Q: The target is an AntA/AntB antirepressor domain-containing protein from Bartonella: MNTHDTNEENEQYLISEDEVEDKTGYVQMVNAHALHKRLQLQKDFDTWFNDHVEKLGLKEGVHFVFTKKEGKRKKVCTKSEIDPDDTESHHLKIYAAKEILEAEPHRNQVVILKQILRFG

The starting minibinder has 85 residues: MSFAEKYERLAERAMKKYKLSGRARNLIEYGDFKFKRGGGATLEDAEEIRRYARKLAKKSGSKDFKEFLREFEELYEEFKREKLQ

Predicted structure:
């Protein structure tokens, strides 16, 4: 019956990469809020994100950055500069997002892992 | 010198020497991240990075990244020989 419903759910599982402006130009990164939403977790975003930062040894400026909107661009900023309501304020290097997904229970994530972490 | 240390030196030289895309830079950094974690590099992790690097080289066509891949393949084969002996 409903390949369209399945296709819509599959589209919701895809995580787009954002372009983030840093010192070297534009870098493709994963919106951490979008990743958290796709995982459909009971934990709130802040707890989830900070737990992974600690567990994986992620460092600001290396594995993730804070961002703010400036026009159509996402620009690296300090934590104090983020808008608390901005769901695009946290961006991960692609490989950091992959490691976070690998640390999550596999029951919901195998297909997502194959689709999200494309280096080529 | 360990595989992780040899890879780190290769990665540093590649970042200075080659014109690399953002995806290539991210992949090279990912290798360094993986090989430094836990008790050191494993063949499984090296295999994974090798597969990603081969796929990216085929897709991108960058001469510089293909040269990095050649150097990495040599290091990978050395690592594999060490683990088998």
């Amino acid at each position: 019956m409903n390949t369209h419903d399945t296709n819509e759910e599959n589209e919701q599982y895809l995580i787009s990469e954002d372009e983030v402006e840093d010192k070297t130009g534009y870098v493709q990164m994963v919106n951490a809020h979008a990743l958290h939403k796709r995982l459909q977790l009971q934990k709130d975003f802040d707890t989830w994100f900070n737990d992974h930062v600690e567990k994986l040894g992620l460092k600001e400026g290396v594995h993730f950055v804070f961002t703010k909107k400036e026009g159509k661009r996402k620009k690296v900023c300090t934590k104090s500069e983020i808008d608390p309501d901005d769901t695009e304020s946290h961006h991960l290097k692609i490989y950091a997002a992959k490691e976070i997904l690998e640390a999550e229970p596999h029951r919901n994530q195998v297909v997502i892992l194959k689709q999200i972490l494309r280096f080529g | 010198m360990s595989f992780a240390e040899k890879y780190e030196r290769l990665a540093e030289r590649a970042m200075k020497k080659y014109k690399l895309s953002g995806r290539a830079r991210n992949l090279i950094e990912y290798g360094d991240f993986k090989f430094k974690r836990g008790g050191g590099a494993t063949l499984e992790d090296a295999e994974e990075i090798r597969r990603y690097a081969r796929k990216l080289a085929k897709k991108s066509g960058s001469k510089d990244f293909k040269e990095f891949l050649r150097e990495f393949e040599e290091l990978y084969e050395e690592f594999k020989r060490e683990k088998l002996q």

Where do they meet?

A: The binder's second and third helices face a mostly helical target patch around Tyr95, Lys98 and Glu99, bordered by a strand carrying Val27 and Gln28 and a loop carrying Phe119. All structures and binding effects here are computed, not measured, and may be mistaken. Each design is compared with the reference, the best so far.

Q: Binder Tyr30, in helix 2, lies against target Tyr95, Lys98, Glu99 and Phe119 and hydrogen-bonds to Glu99. Does Tyr30→Arg destabilize the association?

A: Yes, it is predicted to be less stable, with no reliable pose. Arginine could pair with Glu99, but probably cannot replace the ring's packing.

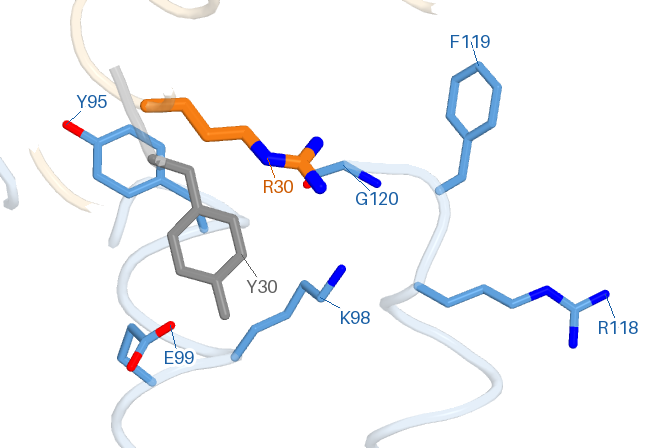
Tyr30→Arg near target Tyr95, Lys98, Glu99 and Phe119, with the old side chain gray, the new one orange and target residues blue. Dashes in these pictures mark polar contacts in a single prediction; the discussion ignores those that don't recur across predictions.

Q: Binder Arg23 forms a salt bridge with target Glu17 and hydrogen-bonds to Arg118's backbone; binder Arg37 grazes target Leu56. How does Arg23→Lys + Arg37→Glu rank?

A: The reference is predicted to bind more strongly, and the variant's placement is uncertain. Lysine's fewer bonding options or the charge reversal could be responsible.

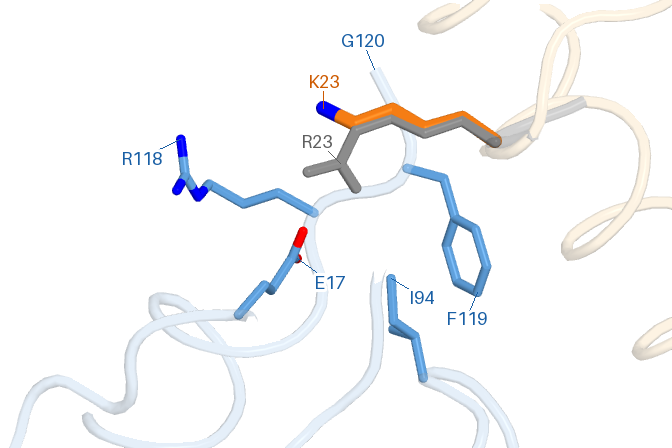
Arg23→Lys overlaid on the earlier pose, near target Glu17 and Arg118.

Q: In helix 2, binder Asn26 only brushes the target around Gln28 and Ile94, while Leu27 rests on target Phe119. Does Asn26→Gln + Leu27→Phe change the hold?

A: Yes, it is predicted to hold far better and becomes the reference. Gln26 hydrogen-bonds to the backbones of target Gln28 and Ile94 and nestles against Lys93, Ile94 and Tyr95. Binder Phe27 and Arg23 both meet Phe119. The longer amide's reach plausibly helps, though neither replacement is tested alone.

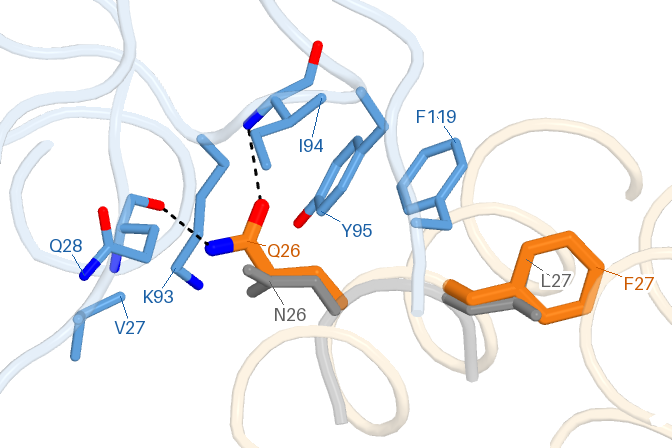
Asn26→Gln + Leu27→Phe near target Gln28, Ile94, Tyr95 and Phe119.

Q: Binder Phe33 sits against target Leu58, His63, Tyr95 and Glu99. Should I worry about Phe33→Ile?

A: Yes, predicted binding worsens sharply, with no dependable pose. Short, branched isoleucine probably cannot span that surface.

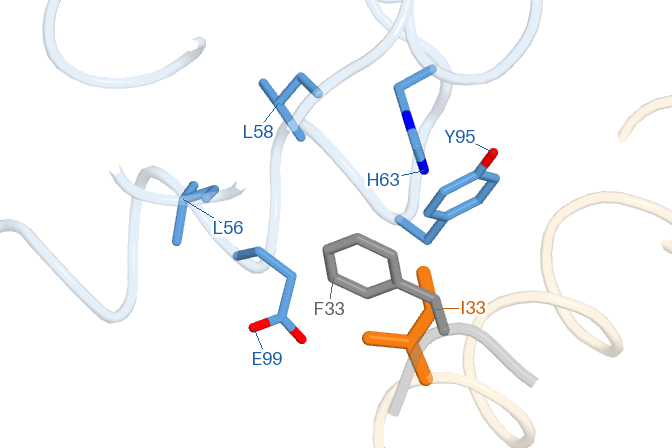
Phe33→Ile near target Leu58, His63, Tyr95 and Glu99.

Q: Binder Gln26 bonds to the target backbone at Gln28 and Ile94. Does Gln26→Met make the association less stable?

A: Yes, far less in the prediction, and no clear pose emerges. Methionine has similar length but no amide, suggesting those hydrogen bonds matter.

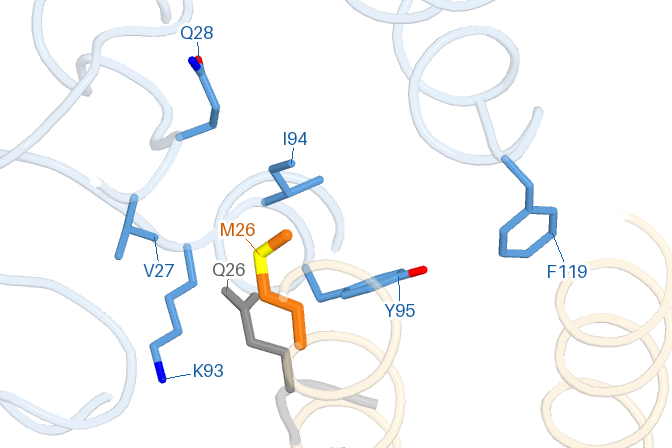
Gln26→Met near target Gln28, Lys93, Ile94 and Tyr95.

Q: Binder Tyr30 now leans on target Tyr95 and hydrogen-bonds to Lys98 and Glu99. Which binds more strongly, Tyr30→Thr or the reference?

A: The reference, by a wide predicted margin; the variant has no settled placement. Threonine keeps a hydroxyl but, like arginine, lacks the aromatic ring this spot seems to need.

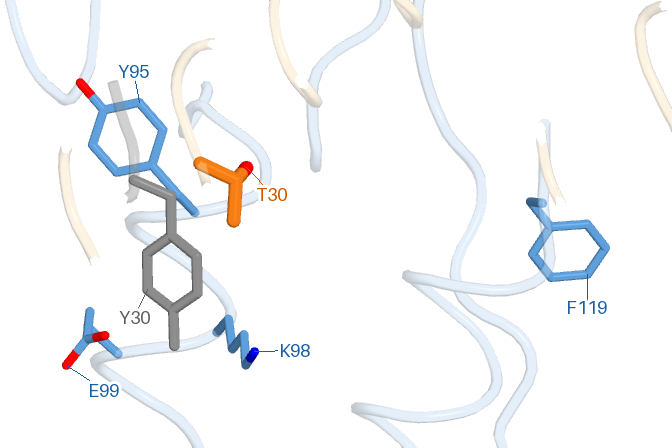
Tyr30→Thr near target Tyr95, Lys98 and Glu99.

Q: Binder Glu29 pairs with target Lys93 and hydrogen-bonds to Tyr95; binder Lys34 pairs with target Glu99. Does Glu29→Gln + Lys34→Met hold differently?

A: Yes, it is expected to lose much of its hold, and its pose is unresolved. Neutral side chains cannot form those salt bridges, though each replacement's share is unknown.

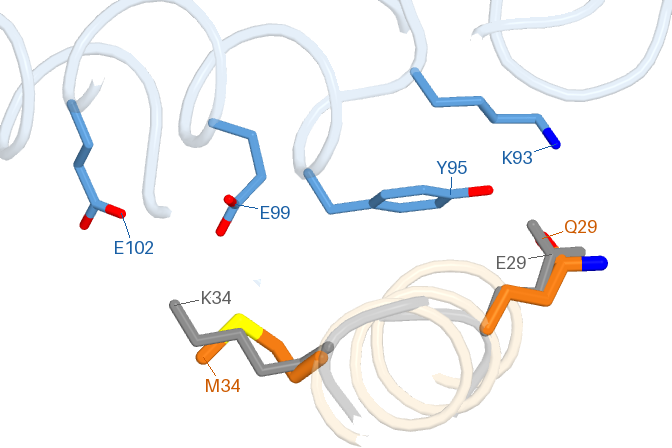
Glu29→Gln + Lys34→Met overlaid on the earlier pose, near target Lys93, Tyr95 and Glu99.

Q: Might Phe33→Met wreck binding, given the binder ring's contacts with target Leu58, His63, Tyr95 and Glu99?

A: Yes, binding is predicted to be far worse. Methionine keeps Tyr95 and Glu99 but misses Leu58 and His63, suggesting that a broad ring is needed. Binder Tyr30 also loses its bond to Glu99, while Arg37 switches from target Leu56's backbone to Glu99.

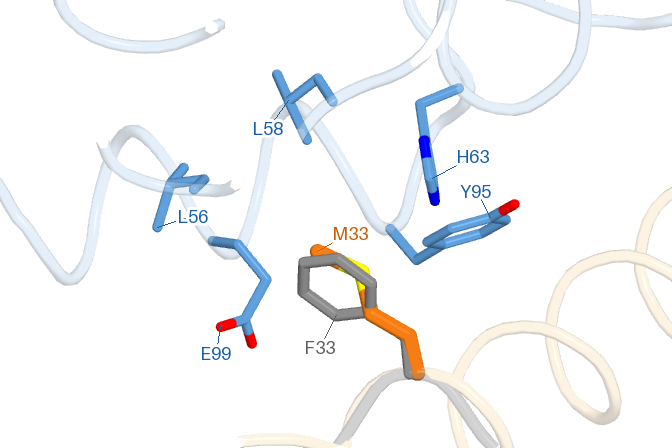
Phe33→Met near target Leu58, His63, Tyr95 and Glu99.

Q: Binder Glu29 engages target Lys93 and Tyr95. Does Glu29→Lys destabilize the complex?

A: Yes, predicted stability falls steeply, leaving no trustworthy pose. A positive charge facing Lys93 likely turns attraction into repulsion.

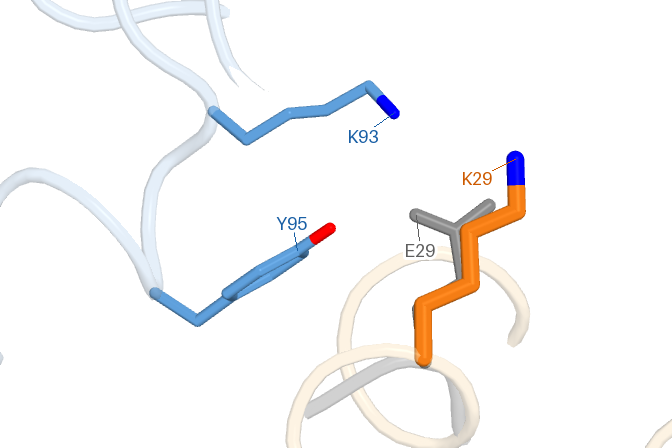
Glu29→Lys overlaid on the earlier pose, near target Lys93 and Tyr95.

Q: Binder Ser21, in a loop, has no lasting target contact, and Lys34 pairs with target Glu99. Where does Ser21→Gly + Lys34→Arg rank?

A: About level with the reference in the prediction. Gly21 stays clear, while Arg34 leaves Glu99 and approaches the target's like-charged Lys98. Binder Arg37 picks up Glu99, perhaps compensating.

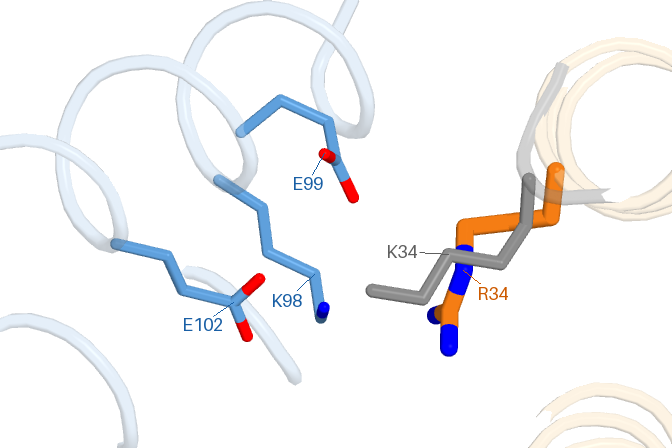
Lys34→Arg near target Lys98, Glu99 and Glu102.

Q: Binder Ser60, in a loop, just skims target Gly120. Does Ser60→Asn alter the hold?

A: Not really; the predicted hold is similar, so the reference stays. Asparagine also only skims Gly120, so this edge position probably contributes little.

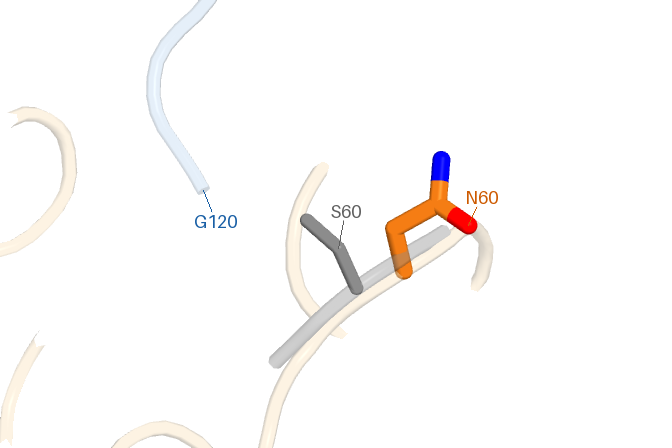
Ser60→Asn near target Gly120.

Q: Binder Gln26 bonds to the target backbone, and Phe33 covers target Leu58 and His63. Should Gln26→Asn + Phe33→Leu concern me?

A: Yes, predicted binding is much weaker, without a reliable pose. Shortening the amide and removing the ring could each hurt, but this design cannot separate them.

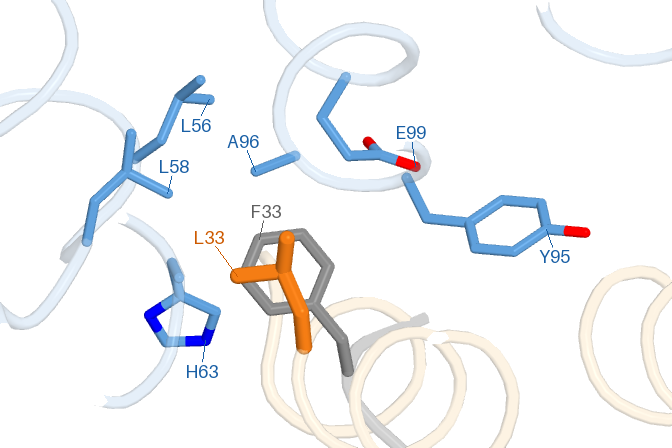
Phe33→Leu near target Leu58, His63, Tyr95 and Glu99.

Q: Binder Gly22, at the start of helix 2, has no persistent target contact. Does Gly22→Asn make the association less stable?

A: No, it is predicted to be more stable, and this becomes the reference. Asn22 rests on target Val27 and hydrogen-bonds to Gln28's backbone, likely extending the grip on the strand. Binder Arg37 again trades target Leu56 for Glu99, and binder Tyr30 lets go of Lys98.

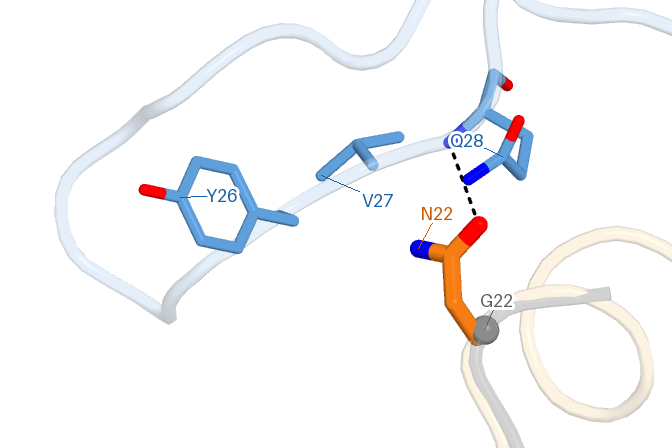
Gly22→Asn near target Tyr26, Val27 and Gln28.

Q: Binder Lys17, in helix 1, and Arg25, in helix 2, have no regular target partners. How does Lys17→Arg + Arg25→Gln rank?

A: They look equivalent in the prediction, and the reference stays. Neither new side chain engages the target, which probably explains it.

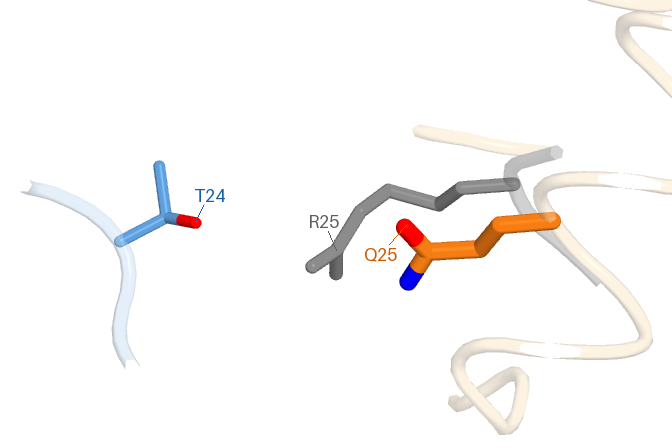
Arg25→Gln near target Thr24.

Q: Binder Arg23 engages target Glu17, Arg118 and Phe119, and Phe33 spans target Leu58 to Glu99. What does Arg23→Val + Phe33→Thr do to the hold?

A: The predicted hold is far weaker. Val23 keeps only Phe119, and Thr33 has no stable contact. Binder Phe27 shifts from Phe119 to Tyr95, which binder Glu29 releases. Both shorter side chains may contribute.

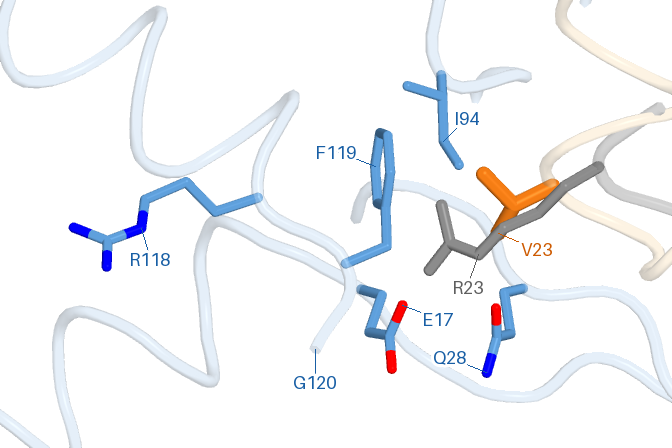
Arg23→Val near target Glu17, Arg118 and Phe119.

Q: Binder Lys34 forms a salt bridge with target Glu99. Is Lys34→Thr cause for worry?

A: Yes, binding is predicted to worsen. Threonine, short and neutral, does not engage the target, so losing the positive charge is a likely cause. Binder Arg23 also loses its bond to target Arg118, although binder Tyr30 regains Lys98.

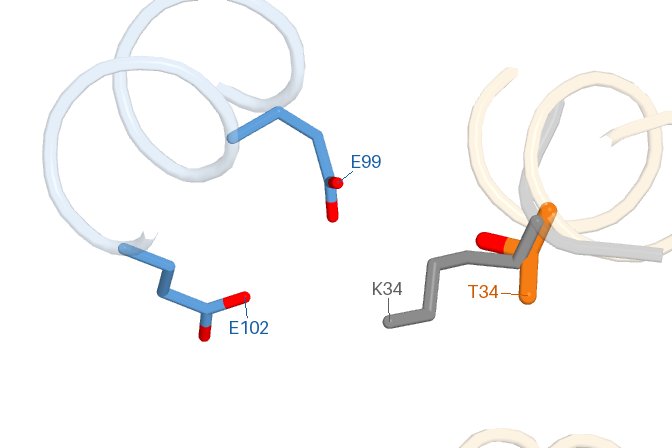
Lys34→Thr near target Glu99 and Glu102.

Q: Binder Ala53, in helix 3, makes no sustained target contact. Does Ala53→Met destabilize the association?

A: No, predicted stability rises, making this the reference. Met53 also stays off the target, so its own contacts don't explain the gain. Binder Tyr52 reaches target Leu117 and binder Tyr30 regains Lys98, while Arg23 and Tyr30 leave target Phe119. Methionine may adjust how the binder's helices pack.

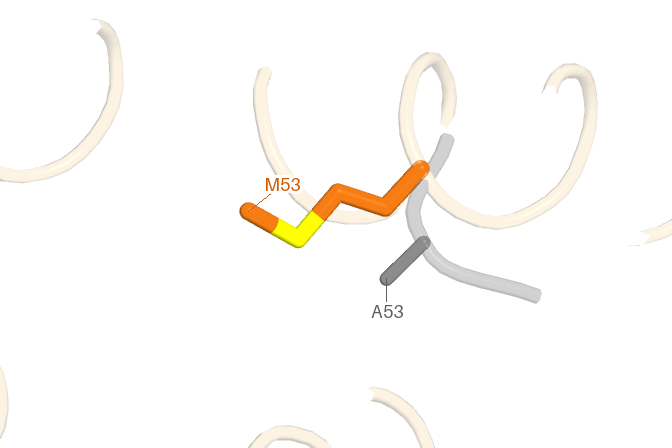
Ala53→Met, with no target residue close enough to draw.

Q: Which design is best overall?

A: The one carrying Gly22→Asn + Asn26→Gln + Leu27→Phe + Ala53→Met, predicted to bind far better than the start, with a confidently modelled interface: MSFAEKYERLAERAMKKYKLSNRARQFIEYGDFKFKRGGGATLEDAEEIRRYMRKLAKKSGSKDFKEFLREFEELYEEFKREKLQ

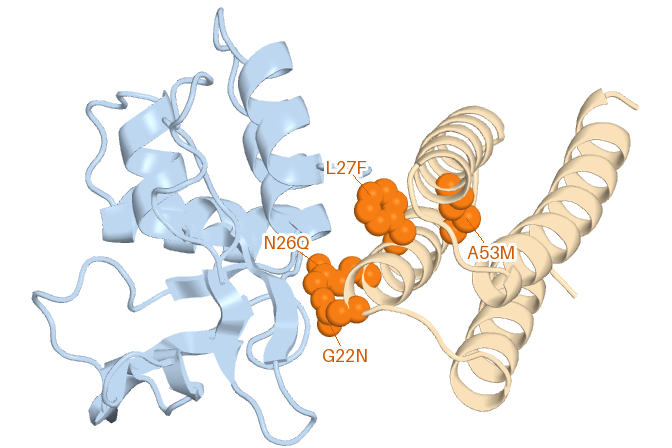
The final complex, with the target pale blue, the binder pale orange and side chains that differ from the start as orange spheres.

Q: What does this target want from a binder?

A: The predictions favor binder helix 2 as the main contact, with aromatic Tyr30 and Phe33 flanking target Tyr95, and amides at Asn22 and Gln26 bonding to the target backbone. Binder Phe27 and Tyr52 cover target Phe119, though their separate contributions are untested. Methionine is favored over alanine at binder position 53, apparently indirectly.

They also favor complementary charges: binder Glu29 opposite target Lys93, a positive residue at binder position 34 near target Glu99, and probably binder Arg23 opposite target Glu17. They argue against removing the rings at binder positions 30 and 33, losing the amide at 26, reversing the charge at 29, or putting a short neutral side chain at 34.